# Fitting an antibody to a phosphopantetheine-binding protein

The surface this antibody Fv covers runs from the target's N-terminal tail along its first helix, and takes in the end of a middle helix and the C-terminal stretch. The target is a phosphopantetheine-binding protein from Actinomycetes.

Target sequence: MATPVAIDDWLTTKIAGYLSMPPDHVDRDRSLADYGLGSVHAMTLCGEIEDAFGVEVESTLAWDYPTVNALSEYLGALAASEV

Starting antibody: VH: EVQLQESGPSLVKPSQTLSLTCSVTGDSSSIDYLSWIRKFPGNKLEYMGYILEYDLTNYHPSLKSRISITRDTSKNQHYLQLSSVTTEDTATYYCANFYADYWGEGTLVTVSA VL: DIVLTQSPATLSVTPGDSVSLSCRASQSVSSYLHWYQQKSHESPRLLIKYAKKLESGIPSRFSGSGSGTDFTLSINSVETEDFGMYFCQQAGSSPPTFGGGTKLEIK

Backbone model:
Amino acid sequence: MATPVAIDDWLTTKIAGYLSMPPDHVDRDRSLADYGLGSVHAMTLCGEIEDAFGVEVESTLAWDYPTVNALSEYLGALAASEV
Amino acid sequence: EVQLQESGPSLVKPSQTLSLTCSVTGDSSSIDYLSWIRKFPGNKLEYMGYILEYDLTNYHPSLKSRISITRDTSKNQHYLQLSSVTTEDTATYYCANFYADYWGEGTLVTVSA
Amino acid sequence: DIVLTQSPATLSVTPGDSVSLSCRASQSVSSYLHWYQQKSHESPRLLIKYAKKLESGIPSRFSGSGSGTDFTLSINSVETEDFGMYFCQQAGSSPPTFGGGTKLEIK
């Protein structure tokens, strides 16, 4: 199973793809809303996360955890959490 | 369902470059990222590194100077290159998906003069 | 690197026995610890993720417990197909590392 670093890297590649930019151009502490991430991409991200981690997440995920780093920290804790 | 298969030479001479291919079949959308793990004689496992979309890589620190993990998405193949090998690189090499819940069958590579 | 120490190195049992395999980490890995089974001539198979979450398709006689540095894989009523090697793996810190394994063998 992926490490916290690997989760952060994975999220960065998803965001880079949605925004059509190289992964090394993604500021992992910048707000996804400031990048202009739209509701379609936010819903797509939720679906990819649910598929990849076998969890259910709220559709508000990208607003609740609005940076790559915040989101990766949350997903690491969620994947490791007790039932 | 995804299937992973390692291939490459089973014998490599010291100081040469070990080169392996991981071929991926089945649901290709789940295989855009892949890791390499090796098992030494004596049952010691070592996580070597991974490659993600856009060729983002992360390598074991002890291997950083000798390792290259690459991919060709048009062929559904991933590649491992390990340069300057010694007999201590003799191991069974596995490719695995990002979560390591699907592993290839493994391929034994012997480094011997 | 985080060192995982598995004990015992070998565990000899009769089918039907219940057993516990230990994995100790040199520093906390929180709950980022996974258990694998590897039988002769087979690839590793994930059993338990995140210390205690049973992987889909794995029999319920397998269970995991622990957090931080001390982890246990338990097998309730060992069956003949359970003999083989068991490895723990930590994913709490880079690089991921594996324990040396416990061999479960028939007495």
């Amino acid at each position: 199973m992926a490490t916290p670093v690997a989760i952060d890297d994975w999220l960065t590649t998803k965001i880079a793809g949605y925004l059509s930019m190289p992964p090394d151009h993604v500021d992992r502490d910048r707000s996804l809303a400031d990048y202009g991430l739209g509701s379609v991409h936010a819903m797509t991200l939720c679906g990819e996360i649910e598929d990849a981690f076998g969890v259910e997440v709220e559709s508000t995920l990208a607003w609740d955890y609005p940076t790559v780093n915040a989101l990766s920290e949350y997903l690491g804790a969620l994947a490791a959490s007790e039932v | 369902e995804v299937q992973l298969q390692e291939s490459g030479p089973s014998l490599v001479k010291p100081s040469q470059t070990l080169s392996l291919t991981c071929s991926v079949t089945g649901d290709s959308s789940s295989i855009d990222y892949l890791s390499w793990i090796r098992k030494f004689p004596g049952n010691k496992l070592e996580y070597m590194g991974y490659i993600l979309e856009y060729d983002l890589t992360n390598y074991h620190p002890s291997l950083k100077s000798r390792i290259s993990i690459t991919r060709d998405t048009s062929k559904n193949q991933h590649y491992l290159q390990l340069s300057s090998v010694t007999t201590e690189d003799t191991a069974t090499y596995y490719c695995a998906n990002f979560y390591a819940d699907y592993w290839g069958e493994g391929t034994l590579v012997t480094v011997s003069a | 690197d985080i060192v995982l120490t598995q004990s015992p190195a070998t565990l000899s049992v009769t089918p039907g026995d219940s057993v516990s395999l230990s994995c100790r980490a040199s520093q906390s890995v929180s709950s980022y610890l996974h258990w694998y089974q590897q039988k002769s001539h087979e690839s590793p198979r994930l059993l338990i993720k995140y210390a205690k979450k049973l992987e889909s398709g794995i029999p319920s006689r397998f269970s995991g417990s622990g957090s931080g540095t001390d982890f246990t894989l338990s097998i309730n009523s060992v069956e003949t197909e359970d003999f083989g090697m068991y490895f723990c793996q930590q994913a709490g810190s880079s690089p991921p590392t594996f324990g040396g394994g416990t061999k479960l063998e028939i007495k």

All structures and binding outcomes here come from computation, and none from measurement. Antibody residues are marked HC (heavy chain) or LC (light chain), and unmarked residues are the target's. Numbering is sequential along each chain. Each round is compared with the reference, the best design so far.

## Round 1. HC Y50V/LC Y50D

HC Y50 rests on A6 and hydrogen-bonds to D9, while LC Y50 lies against M1, A79 and A80. Is replacing both bad news for binding?

Result: Yes, predicted binding suffers badly. The variant cannot be placed on the target with confidence. Valine cannot make the hydrogen bond, and aspartate brings charge to a nonpolar patch; either could be responsible.

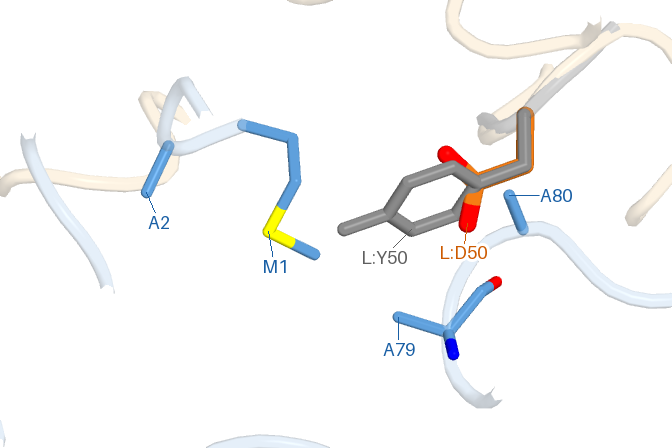
LC Y50D, laid onto the earlier design's pose near M1, A79 and A80, with the old side chain gray, the new one orange and target residues blue. The close-ups each come from a single predicted structure, whose polar contacts are dashed; the text counts only contacts that most of the models share.

## Round 2. HC Y54F/LC A91S

HC Y54 sits on T13, G17 and P23, and LC A91 touches T3. Should this count as a gain-of-binding variant?

Result: Yes, it gains predicted binding and becomes the reference. HC F54 adds A16 to its contacts. LC S91 reaches M1 and hydrogen-bonds to the A2 backbone, and LC Q89 now bonds to the M1 backbone. A plain ring may suit the largely nonpolar patch, and a small hydroxyl the exposed tail, but their contributions cannot be separated.

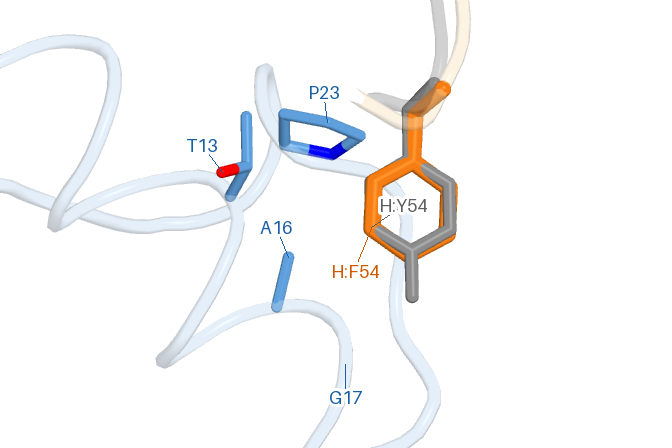
HC Y54F beside T13, A16, G17 and P23.

## Round 3. HC N58S/LC Y50F

HC N58 grazes V5 and D9, and LC Y50 covers M1, A79 and A80. Is the variant a stronger binder?

Result: No, it is modelled as weaker. LC F50 keeps the same partners, and HC S58 brushes only D9. These small differences do not explain the loss.

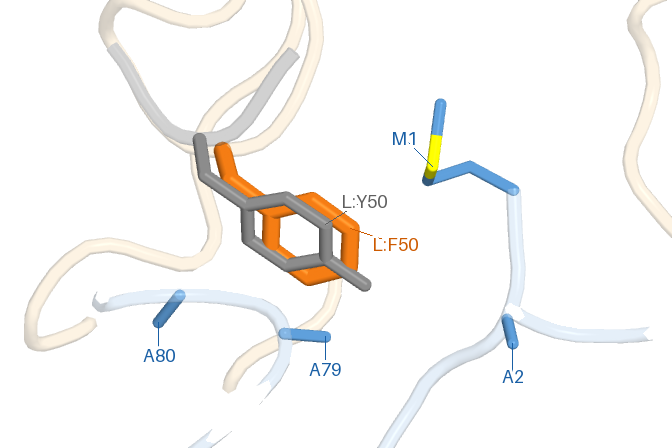
LC Y50F with M1, A2, A79 and A80.

## Round 4. HC Y99F

HC Y99 nestles against A2, A52 and F53, and its backbone hydrogen-bonds to that of M1. What is the call: keep, cut or indifferent?

Result: Keep; predicted binding improves, and this is the new reference. The ring retains its contacts, and LC S94 gains a hydrogen bond to T3. Burying a hydroxyl costs it its bonds to water, so phenylalanine probably suits this hydrophobic site better.

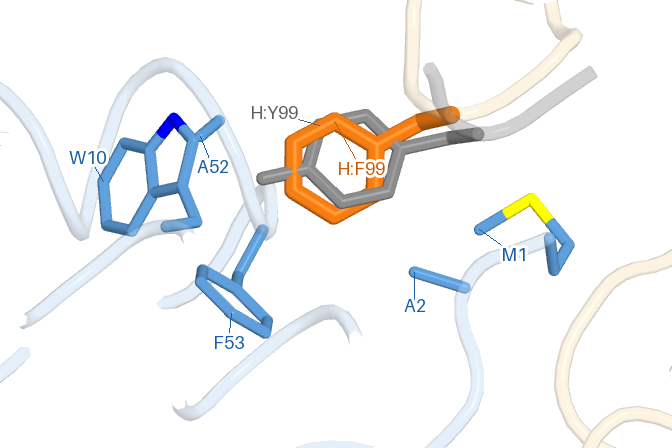
HC Y99F among M1, A2, W10, A52 and F53.

## Round 5. HC L56S/LC S31Q

HC L56 spans D9, T13 and P23, while LC S31 touches A80. Are these changes deleterious to binding?

Result: Yes, the prediction is that they are. LC Q31 still meets A80, but HC S56 only skims T13. The loss of leucine's packing is the likelier cause.

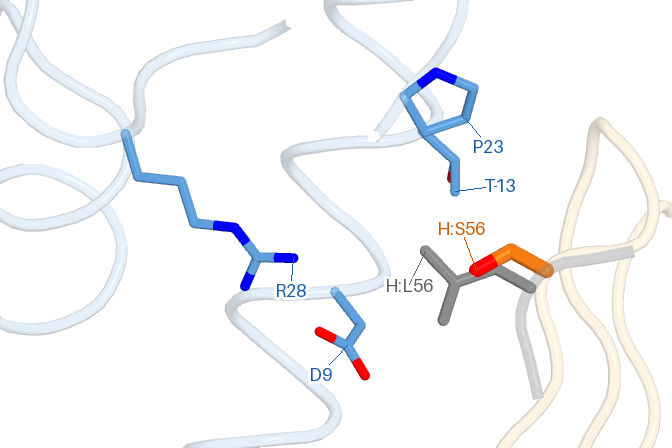
HC L56S near D9, T13, P23 and R28.

## Round 6. HC L52W/LC H34E

HC L52 fits against D9, W10 and T13, and LC H34 contacts M1. Does this pair favour binding or disfavour it?

Result: It strongly disfavours predicted binding, and no reliable pose emerges. Tryptophan may be too bulky against the helix, or glutamate poorly tolerated beside the methionine side chain.

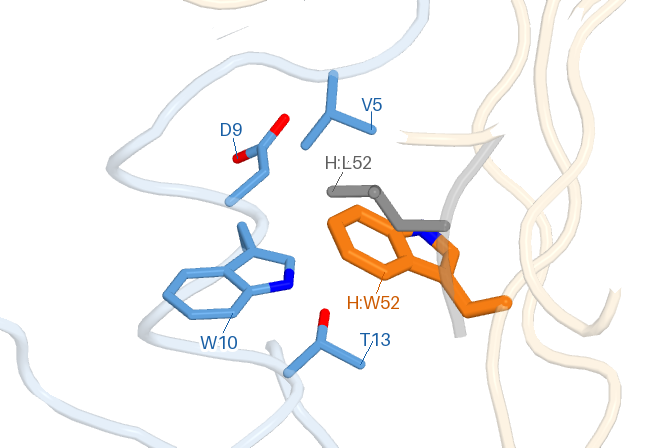
HC L52W with V5, D9, W10 and T13.

## Round 7. HC Y33I

HC Y33 now leans on W10 and K14, hydrogen-bonding to the latter. Is isoleucine here bad news?

Result: No, the computed news is neutral, and the reference stands. HC I33 hardly reaches W10, and LC K52 loses V83. The tyrosine's contacts seem dispensable in this design.

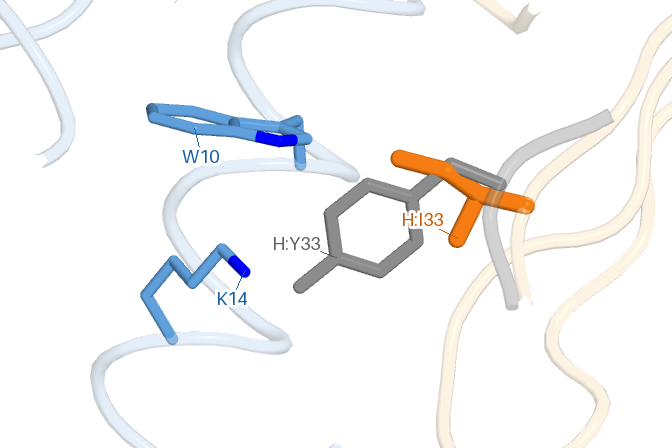
HC Y33I beside W10 and K14.

## Round 8. HC F98M/LC G92L

HC F98 lies across A2, A6 and W10, while LC G92 just brushes P4. Is this a gain-of-binding variant?

Result: Yes, it is predicted to gain binding and takes over as the reference. HC M98 gives up A6, keeps A2 and W10, and forms a backbone-to-backbone hydrogen bond with A2. LC L92 still only grazes P4. Elsewhere, HC Y33 leaves W10, and LC Y32 leaves G76 and A80. Flexible methionine may let the loop settle against the tail, though neither change is tested alone.

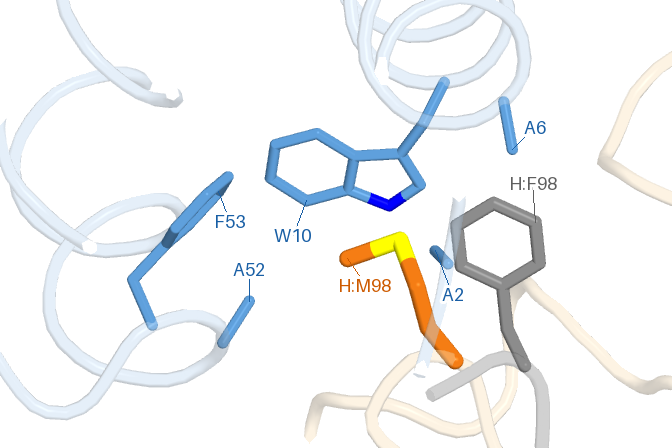
HC F98M among A2, A6, W10, A52 and F53.

## Round 9. HC Y33F

In the current reference, HC Y33 rests on A6. Does phenylalanine make a stronger binder?

Result: No, it is expected to bind about as well, and the tyrosine stays. HC F33 holds A6, although HC M98 loses its packing on A2. The hydroxyl appears to matter little.

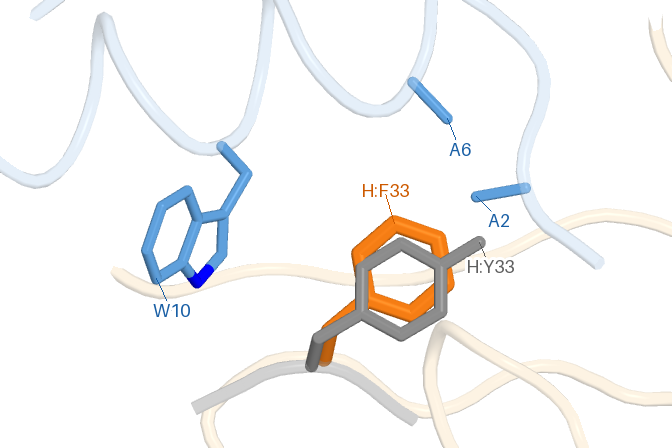
HC Y33F near A2, A6 and W10.

## Round 10. HC Y33I/E53D

HC Y33 contacts A6, and HC E53 forms a salt bridge with K14. Keep, cut or indifferent?

Result: Cut; modelled binding worsens. HC I33 finds no lasting partner, HC D53 only grazes T13 and K14, and LC Q89 loses its packing on M1. Aspartate may be too short for the bridge, but the missing ring could also account for the loss.

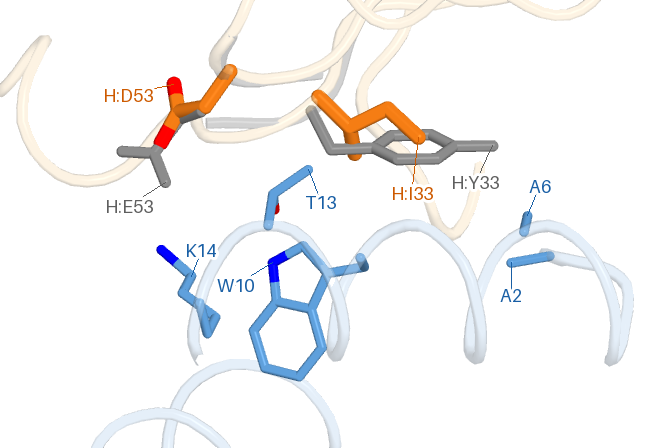
HC Y33I/E53D with A2, A6, W10, T13 and K14.

## Round 11. HC Y33I

Isoleucine alone now replaces the HC Y33 ring that sits on A6. Is that deleterious?

Result: Yes, predicted binding falls. HC I33 touches W10 instead, and LC Q89 again slips off the M1 side chain. This change was neutral in round 7, so the ring may matter more now that HC 98 no longer covers A6. It also means round 10's loss need not come from HC E53D.

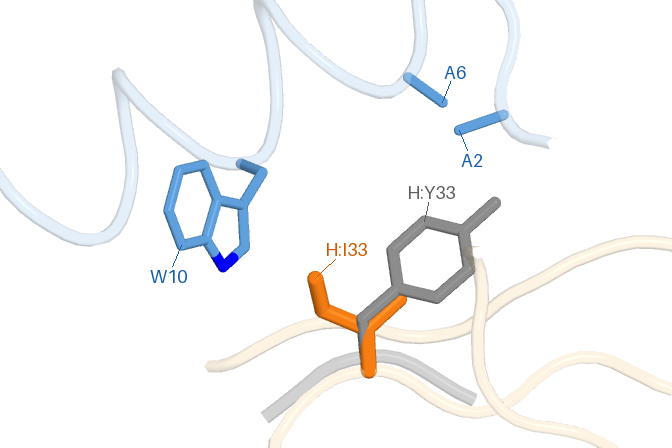
HC Y33I near A2, A6 and W10.

## Round 12. HC F99Y

HC F99 packs against M1, A52 and F53. Does restoring its hydroxyl favour binding or disfavour it?

Result: It disfavours computed binding, by a wide margin. HC Y99 keeps those partners and adds A2, so lost contact is not the explanation. As in round 4, a polar group seems costly in this hydrophobic site.

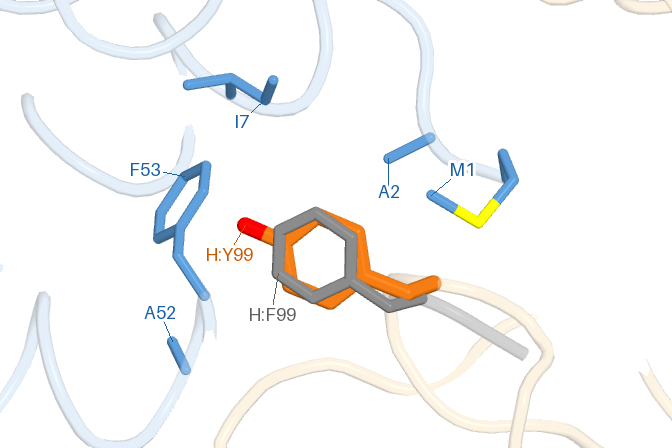
HC F99Y among M1, A2, I7, A52 and F53.

## Round 13. HC L56R/A100I

HC L56 covers D9, T13 and P23, and HC A100 lightly touches M1. Is this pair bad news for binding?

Result: Yes, predicted binding suffers. HC R56 forms salt bridges with D9 and D24 and keeps T13 and P23, but comes close to the positive R28. HC I100 packs against M1, while HC M98 loses its backbone bond to A2. Repulsion or a disturbed tail may outweigh the new contacts.

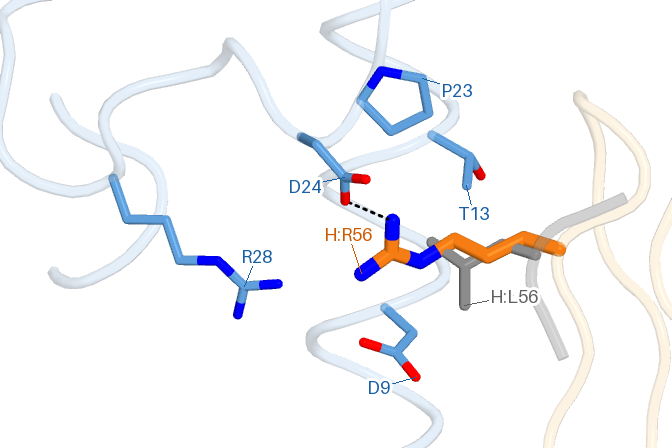
HC L56R with D9, T13, P23, D24 and R28.

## Round 14. HC Y33I/L56R

These changes remove the HC Y33 ring from A6 and the HC L56 side chain from D9, T13 and P23. Do they make a gain-of-binding variant?

Result: No, it loses a great deal of predicted binding. HC I33 shifts to W10. HC R56 touches P23 and pairs with D24, again near R28. The drop exceeds that of HC Y33I alone, suggesting that arginine adds its own cost.

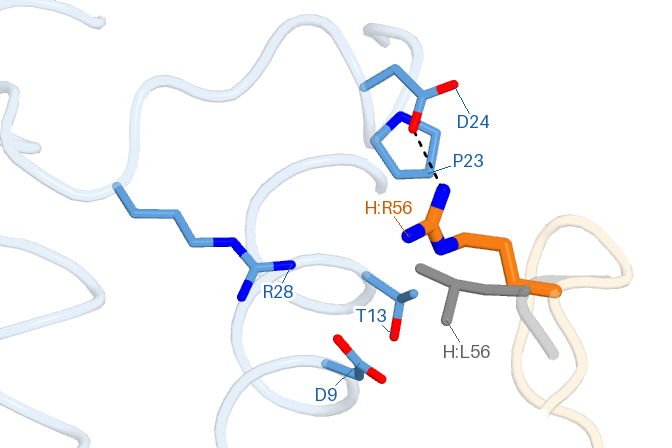
HC L56R beside D9, T13, P23, D24 and R28.

## Round 15. HC L56R/LC L33F

HC L56 lies on D9, T13 and P23, whereas LC L33 has no consistent target contact. Is this variant a stronger binder?

Result: No, it is computed to be weaker. HC R56 bridges to D9 and D24 and touches P23, LC F33 stays off the target, and LC S91 loses T3. No repulsion from R28 appears this time. A broader explanation may be that surface salt bridges, competing with water, poorly replace leucine's packing.

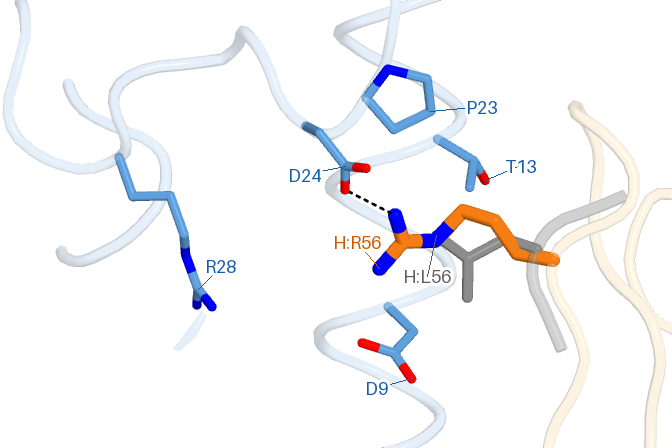
HC L56R near D9, T13, P23, D24 and R28.

## Round 16. LC Y32R

LC Y32 rests against P4. What is the call on arginine: keep, cut or indifferent?

Result: Cut; predicted binding worsens sharply. LC R32 only skims I7, S72 and G76, and the pose moves. Despite some new heavy-chain contacts, HC D32 loses its salt bridge to K14 and HC L52 leaves W10. The ring on proline probably helps hold the antibody's orientation.

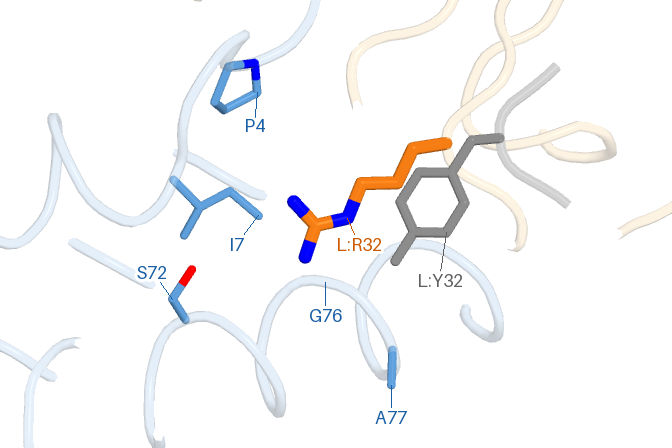
LC Y32R with P4, I7, S72, G76 and A77.

## Round 17. HC D32I/LC S94P

HC D32 hydrogen-bonds to W10 and forms a salt bridge with K14, though it sits near the negative E48. LC S94 brushes T3 and V5. Are the changes deleterious?

Result: Yes, severely so in the prediction. HC I32 falls out of contact, and HC M98 loses its backbone bond to A2. LC P94 packs against V5, and HC Y33 picks up W10 and K14. The aspartate's bonds may be worth more than relief from E48, although proline could also distort its loop.

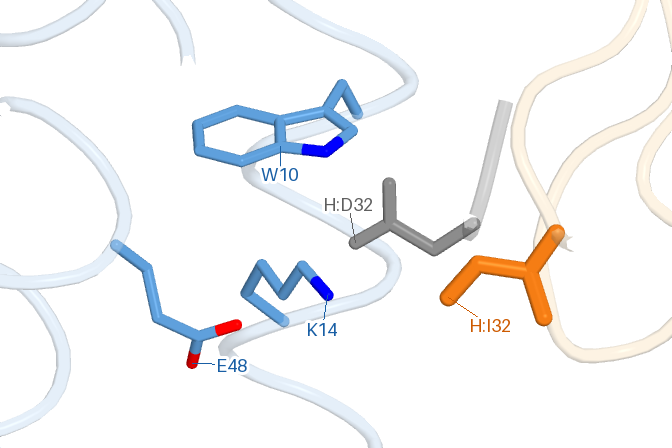
HC D32I beside W10, K14 and E48.

## What this target wants

The best design is that of round 8, carrying HC Y54F/F98M/Y99F and LC A91S/G92L. It is predicted to bind far better than the start, with moderate confidence in the modelled interface.

Final sequence: VH: EVQLQESGPSLVKPSQTLSLTCSVTGDSSSIDYLSWIRKFPGNKLEYMGYILEFDLTNYHPSLKSRISITRDTSKNQHYLQLSSVTTEDTATYYCANMFADYWGEGTLVTVSA VL: DIVLTQSPATLSVTPGDSVSLSCRASQSVSSYLHWYQQKSHESPRLLIKYAKKLESGIPSRFSGSGSGTDFTLSINSVETEDFGMYFCQQSLSSPPTFGGGTKLEIK

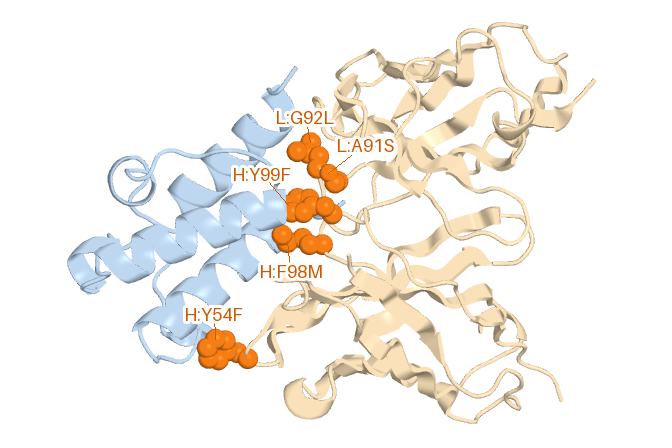
The final complex, with the target pale blue, the antibody pale orange and side chains that differ from the start as orange spheres.

Most clearly, the predictions favour phenylalanine at HC 99 against M1, A52 and F53, tyrosine at LC 32 on P4, and, in the final design, an aromatic ring at HC 33 on A6.

The remaining preferences rest on paired changes and are less certain. Along the first helix, they are leucines at HC 52 and 56, phenylalanine at HC 54, tyrosine at HC 50 bonding to D9, and acidic HC D32 and E53 facing K14. Around the N-terminal tail, they are flexible HC M98, small polar LC S91, and the original LC H34 and Y50.

The predictions argue against a hydroxyl at HC 99, arginine at LC 32 or HC 56, and probably extra bulk at HC 52 or new acidic side chains beside M1. Added salt bridges alone are no reason to expect tighter binding.